Side-chain replacements in a minibinder against phosphoribosyl-AMP cyclohydrolase

The target was phosphoribosyl-AMP cyclohydrolase, an enzyme of histidine biosynthesis, from a Calditrichota bacterium; the sequence used may represent one domain. The binding site spanned helices, strands and loops, and mixed aromatic with charged side chains.

Target sequence: MSFLRKKKHGSNGHGARQGSGEFVLDDEHQVVLNSRGLVPVVLQDIISDEVLHLGYMDRWALNSTLEEKTVYYYRRSSGRLEKFGEKKGLEYEVKSIKLDRSRRSILMKVLSRDESTVIESSFIHEIEVLTER

Starting binder, 77 residues: SSPQEEIEKEYKGMTLEEYVDYLISKLPEFPTKQEKKIALWSAMSNTFYFNQDGKVSAEEAEALFDKLDAALAEVEQ

Predicted structure:
């Protein structure tokens, strides 16, 4: 006797209380959330290819990001989901999404929607690396 | 001011339960279904991490998720 296991479609953030597990991105792809319910996300500017930020999304940040096609993160200091860049009047439209080979990290190519000054990469502290001949 | 801005002003000094109840009461003032869903997801994220941080019990978090799930289901109708 075998038990058929039905996959529950659309359960990513609707009623989900567990932080860890899988987050379904489409019919063929899912990402693995770590034990604290997070996945690392690299943001890359689609125009310049500059890496802008490495952040962490929970499943509800992923829901919000995919729903609005605008980058959201959970911000511990405010206790809520916030748009990336909103304090500087910036929003970032998600233009493409890729998973790494193990499906434990996300690369999002993004485009600024804003009317104000371009925000810089958060990678601002340069460490000298000596190149040998 | 927008409903989200009003909620942010009131958030300070609220318990998590008060925040969730206030947010749900303000849902009709959100202009779009999308904005309602994002506000509810924000409260779900907050509830999860408050419990993970020990700021609310598992029983309190479950009750809040029940409220939020019901509200989300209504928005998605």
């Amino acid at each position: 006797m075998s038990f058929l296991r039905k996959k529950k479609h659309g359960s990513n953030g609707h009623g989900a209380r567990q932080g860890s597990g899988e987050f379904v991105l489409d019919d063929e792809h899912q990402v693995v959330l770590n034990s604290r319910g997070l996945v690392p996300v690299v943001l890359q500017d689609i125009i310049s290819d500059e890496v802008l930020h490495l952040g962490y999304m929970d499943r509800w940040a992923l829901n919000s990001t995919l729903e609005e096609k605008t980058v959201y993160y959970y911000r511990r200091s405010s206790g809520r989901l916030e748009k990336f860049g909103e304090k500087k009047g910036l929003e970032y439209e998600v233009k493409s999404i890729k998973l790494d080979r193990s499906r434990r990290s996300i690369l999002m190519k993004v485009l600024s929607r804003d009317e104000s000054t371009v925000i810089e990469s958060s990678f601002i502290h340069e460490i000298e690396v000596l190149t040998e001949r | 001011s927008s409903p989200q801005e009003e909620i942010e002003k009131e958030y300070k000094g609220m318990t998590l339960e008060e925040y969730v109840d206030y947010l749900i009461s303000k849902l009709p003032e959100f202009p779009t279904k999308q904005e309602k869903k994002i506000a509810l997801w924000s409260a779900m994220s907050n509830t999860f991490y408050f419990n993970q941080d020990g700021k609310v019990s598992a029983e309190e978090a479950e009750a809040l998720f029940d409220k939020l799930d019901a509200a989300l289901a209504e928005v998605e109708q």

The target's site included helical residues W60, N63, S64, E67 and E68, strand residues Y72, Y74, G79, R80 and L81, and loop residues R17, Q18, R36, D58 and R76. The binder faced it mainly with helices 3 and 4. Nothing here was made or assayed, so all structures and binding effects are predictions. Each trial was compared with the parent, the best design up to that point. Replacements came in pairs, so neither member could be credited alone.

1. W41→Y and Y49→D altered helix 3 of the starting design. W41 had packed against target W60, N63, S64 and E67, while Y49 lay against D58 and Y74 and hydrogen-bonded to the R36 backbone. The pair was predicted to weaken binding greatly, and no reliable complex emerged. Tyrosine may cover too little of the tryptophan's surface, and aspartate would bring negative charge near target D58.

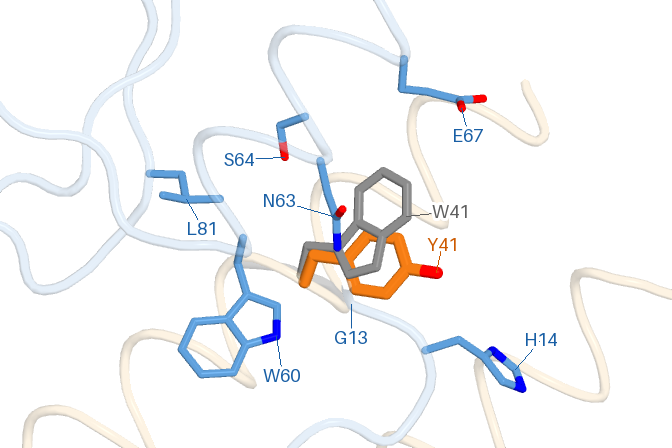
W41→Y near target W60, N63, S64 and E67, with the variant laid onto the parent's pose (old side chain gray, new orange, target residues blue). The close-ups each come from a single predicted structure, whose polar contacts are dashed; the description keeps to bonds found in a majority of the models.

2. N46→W replaced a helix 3 residue hydrogen-bonded to target Y74 and the G79 backbone, and F65→Q a helix 4 ring resting on R17 and W60. This variant came out far behind in the prediction. Both new side chains only grazed the target, and binder D69 lost its salt bridge to R17. Polar and nonpolar contacts had apparently been surrendered with little in return.

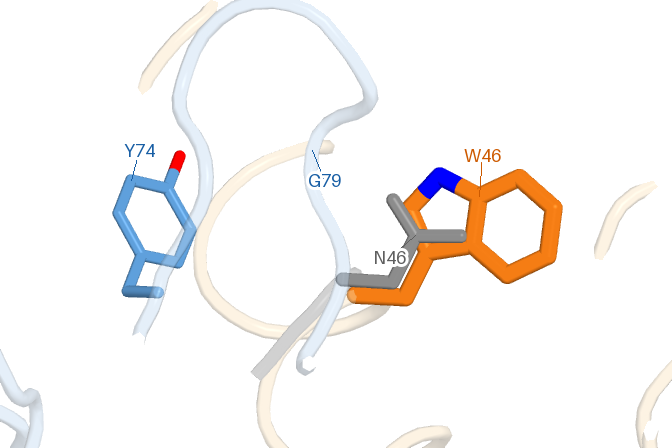
N46→W beside target Y74 and G79.

3. F65→Q was next paired with D69→P in helix 4. F65 had covered target R17 and W60; D69 had a salt bridge to R17 and a hydrogen bond to the G15 backbone. The combination was expected to reduce affinity. The binder shifted, Q65 merely brushed Q18, P69 made no lasting contact, and D66 also lost its salt bridge to R17. Proline lacks both a charge and a backbone NH, and may have disturbed the helix.

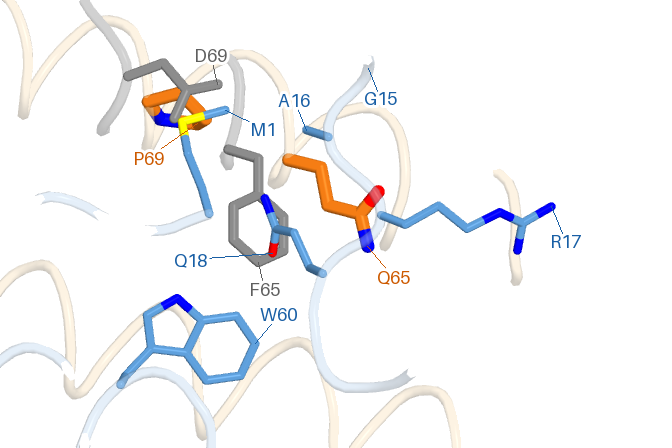
F65→Q and D69→P with target G15, R17, Q18 and W60.

4. S45→W and F65→W enlarged two side chains bordering target W60. S45, in helix 3, had also hydrogen-bonded to D58 and touched Y74, while F65 also met R17. The prediction was strongly deleterious, with no dependable pose. An indole probably could not fit the space occupied by serine.

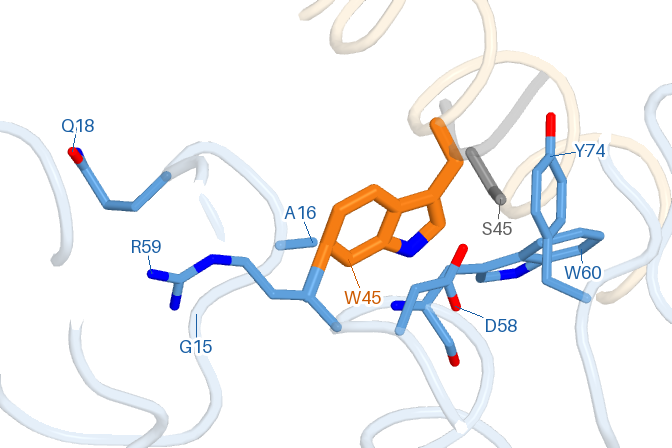
S45→W among target D58, W60 and Y74.

5. S45→D and Y49→N changed two helix 3 residues that both contacted target D58 and Y74. The variant ranked far lower and could not be placed with confidence. A carboxylate at 45 would likely repel D58 where the hydroxyl had bonded to it, and asparagine would offer less packing surface than tyrosine.

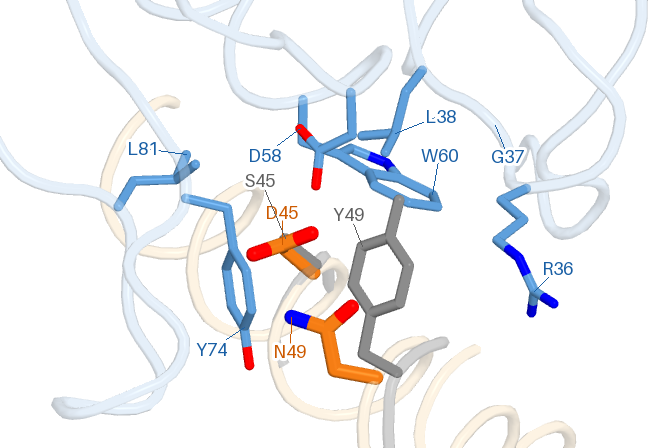
S45→D and Y49→N near target R36, D58, W60 and Y74, with the variant laid onto the parent's pose.

6. In helix 4, D66→S replaced a salt-bridge partner of target R17, and A73→G a residue in marginal contact with H14. The pair was predicted to be neutral. Neither new residue held a contact, while binder K37 gained packing against E67. The D66 bridge seemed dispensable, perhaps because D69 also paired with R17.

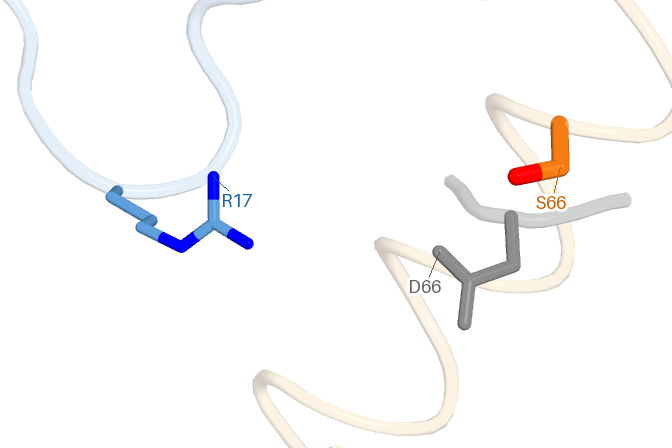
D66→S beside target R17.

7. Q34→L and K37→R lay early in helix 3. Q34 had packed against target E67 and E68 and hydrogen-bonded to the E67 backbone, and K37 had formed a salt bridge with E67. Predicted binding weakened, although R37 kept the bridge, L34 kept the packing, and binder Q52 gained a hydrogen bond to R36. Leucine cannot hydrogen-bond through its side chain, a plausible drawback between two glutamates.

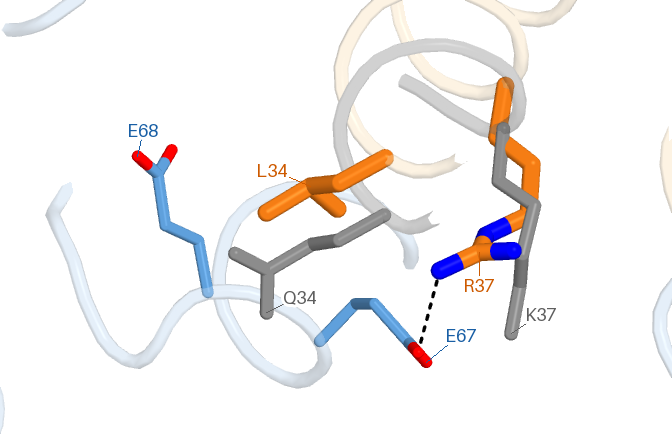
Q34→L and K37→R facing target E67 and E68.

8. Q4→P changed a helix 1 residue that grazed target R80, and N46→L the hydrogen-bonding partner of Y74 and G79. Expected affinity was essentially unchanged. P4 made no persistent contact and L46 only faint ones, but in a shifted pose binder Y11 bonded to the S78 backbone and F65 reached A16. These gains may have offset the lost hydrogen bonds and the loss of Q34's packing on E68.

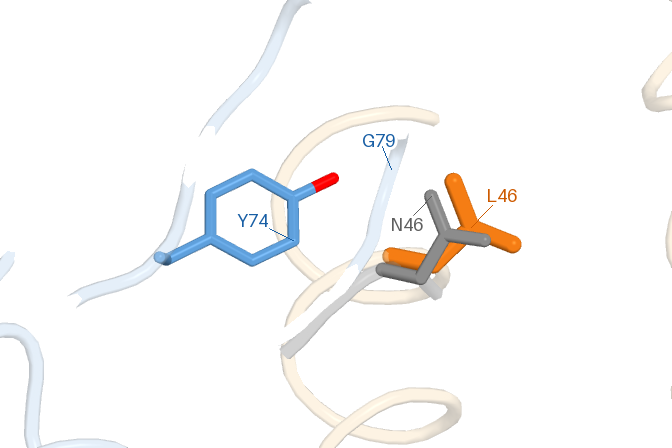
N46→L next to target Y74 and G79.

9. I38→Y and S45→L added bulk along helix 3. I38 had nestled against target S64, E68 and Y72, and S45 against D58, W60 and Y74. A large loss of affinity was predicted, and no credible complex formed. Crowding was a likely cause, and leucine also lacked a hydroxyl for D58.

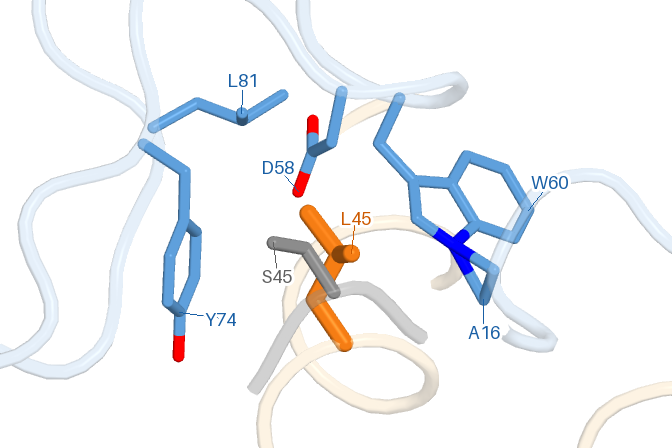
S45→L among target D58, W60, Y74 and L81.

10. N46→R again replaced the residue bonded to target Y74 and G79, while E62→D shortened a helix 4 side chain that scarcely reached R17. The pair was predicted to strengthen binding and became the parent. R46 kept the hydrogen bond to the G79 backbone, D62 formed a salt bridge with R17, and F65 met A16. The pose shifted, costing binder E8 its bridge to R80 and Y49 its contacts with R36 and D58. A flexible donor at 46, a better-placed carboxylate at 62, or both may have outweighed those losses.

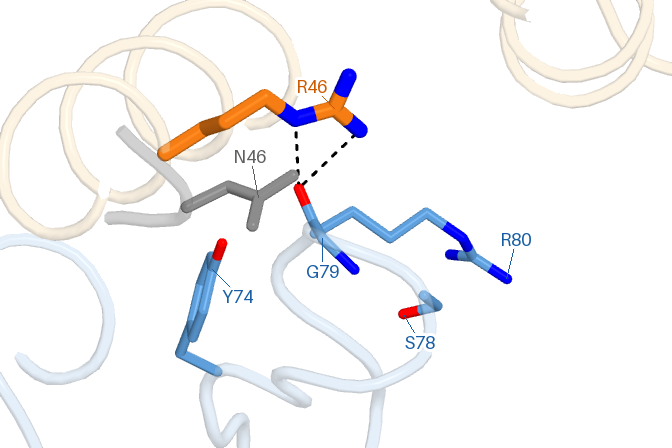
N46→R with target Y74, S78, G79 and R80.

11. I38→T and W41→F reduced two helix 3 side chains that had lain along the target helix, I38 at E68 and neighbouring Y72, and W41 from W60 to E67. The variant fell far behind in the prediction and had no trustworthy pose. As in trial 1, a smaller ring at 41 may have left the surface underpacked, here compounded by a smaller, polar residue at 38.

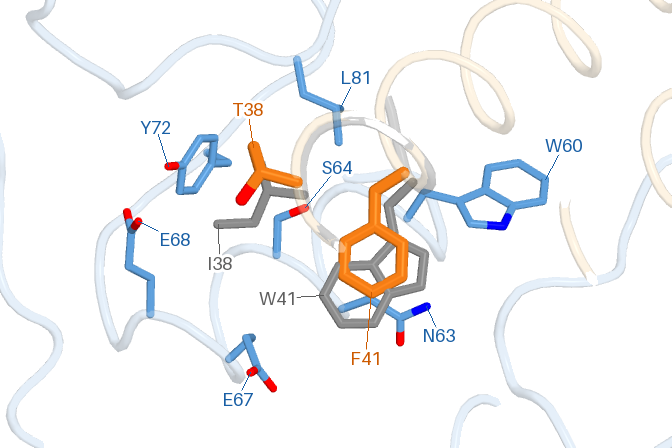
W41→F and I38→T near target W60, N63, S64, E67, E68 and Y72, with the variant laid onto the parent's pose.

12. M44→V and F48→L replaced two helix 3 residues resting on target W60. They were predicted to be highly deleterious, and the binder's placement became uncertain. The shorter, branched side chains may not have reached across the indole, and valine also favors helices less than methionine does.

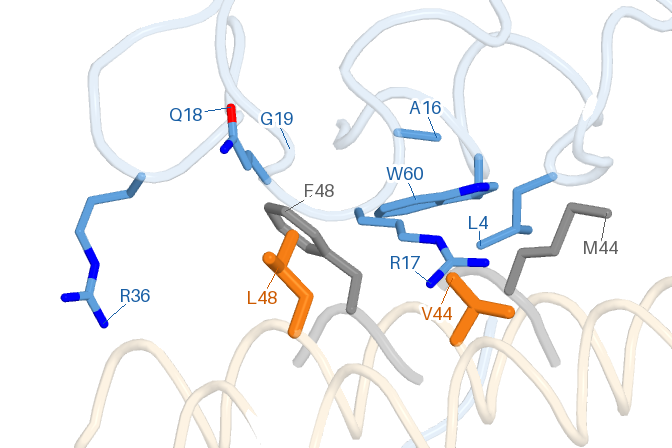
F48→L and M44→V near target Q18, R36 and W60.

13. Q34→T changed the residue at target E67 and E68, and F48→M the ring on W60. This pair was expected to enhance affinity and was carried forward as the parent. T34 hydrogen-bonded to E67 and packed against both glutamates, while M48 touched Q18 and D58 as well as W60. Binder N51 and F65 also engaged Q18, with F65 leaving A16, and R46 settled against Y74. An aromatic ring was thus not required at 48, where flexible methionine plausibly followed the surface more closely.

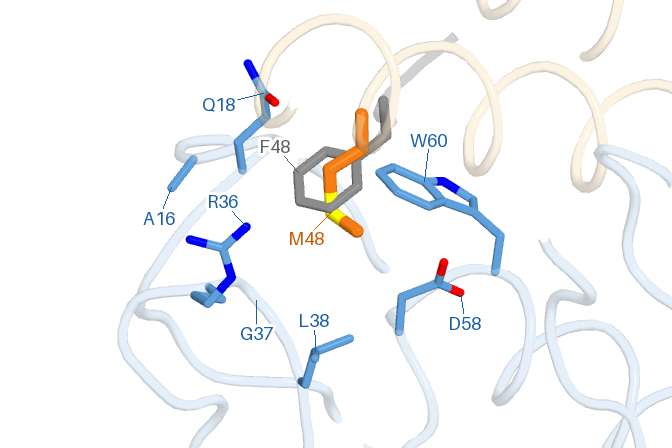
F48→M with target Q18, D58 and W60.

14. Q4→S replaced a residue now packed against target R80, and T34→Q restored the original residue at the position bonded to E67. The variant ranked lower. S4 made no stable contact, and Q34 bonded to E68 instead. Binder D69 gained a hydrogen bond to H14, but N51 and F65 lost Q18, and S45 lost L81. As in trial 7, losing the hydrogen bond from position 34 to E67 may have contributed.

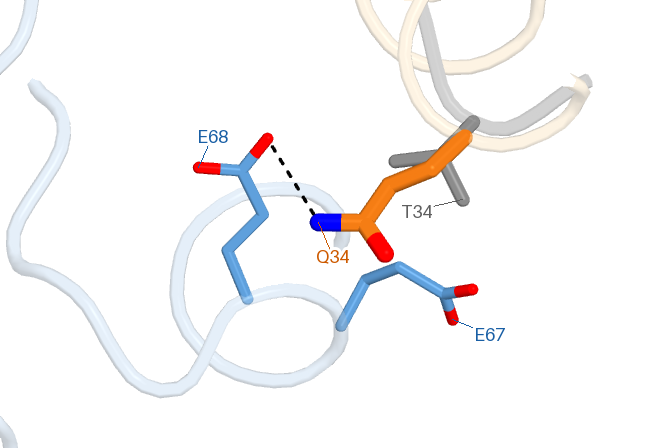
T34→Q beside target E67 and E68.

15. E8→R reversed a helix 1 charge lying against target R80, and S45→Y replaced the serine enclosed by D58, W60, Y74 and L81. Binding was predicted to be much weaker, with no reliable pose. Arginine could repel R80, and tyrosine probably overfilled the space at 45.

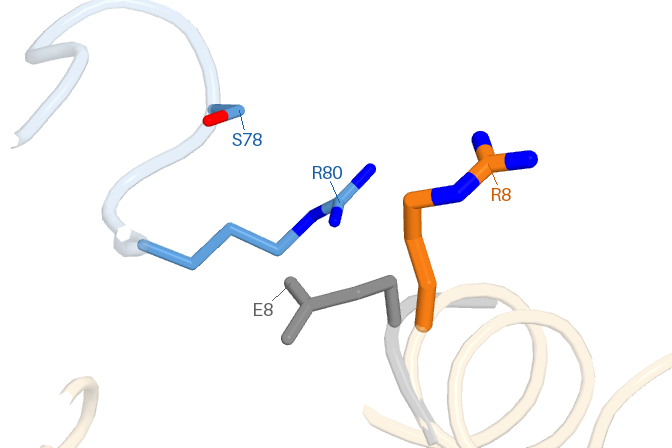
E8→R near target S78 and R80, with the variant laid onto the parent's pose.

16. R46→Y replaced the contact with target Y74 and G79, and Q52→E a helix 3 residue hydrogen-bonded to both the side chain and backbone of R36. A large reduction in affinity was expected. The binder moved, neither new residue kept a contact, and T34, S45 and Y49 lost packing. As in trial 2, a rigid ring may have suited position 46 poorly. Glutamate might have paired with R36, but it cannot donate a hydrogen bond to a backbone carbonyl as glutamine can.

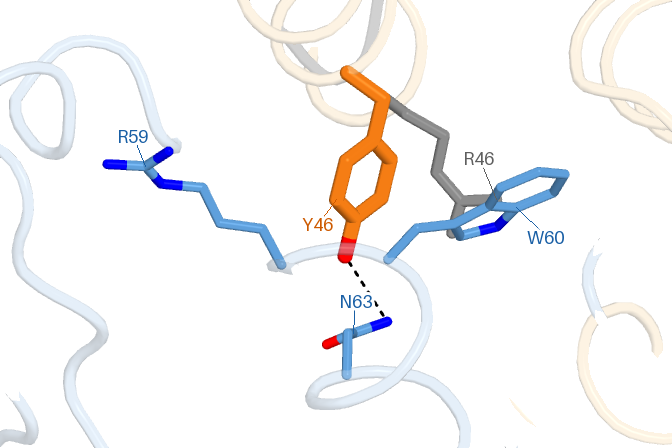
R46→Y with target R59, W60 and N63, showing the old binder laid onto the new pose.

The best design overall came from trial 13 and carried Q34→T, N46→R, F48→M and E62→D. It ranked far higher than the starting design, and its interface was predicted with confidence.

Final sequence: SSPQEEIEKEYKGMTLEEYVDYLISKLPEFPTKTEKKIALWSAMSRTMYFNQDGKVSAEEADALFDKLDAALAEVEQ

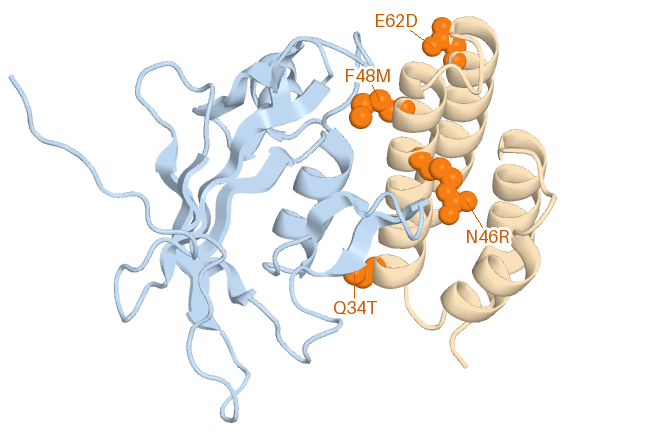
The final complex, with the target pale blue, the binder pale orange, and side chains differing from the start as orange spheres.

The predictions favored a binder that surrounded target W60 with large nonpolar side chains: tryptophan at 41, methionine at 44 and 48, and phenylalanine at 65. Isoleucine at 38 and tyrosine at 49 extended this packing to target Y72 and Y74. Position 45 appeared to need a small hydrogen-bond donor for D58, since every variant that replaced its serine lost a reliable pose.

Around this core, the predictions favored polar partners: binder T34 and K37 for target E67, R46 for the G79 backbone, Q52 for R36, and acidic residues on helix 4 for R17, although D66 seemed expendable. With the caveat that all replacements were paired, they argued against bulk or negative charge at 45, aromatic rings at 46, smaller rings at 41, shorter branched residues at 44 and 48 together, glutamine at 65, proline at 69, and like charges facing target D58 or R80.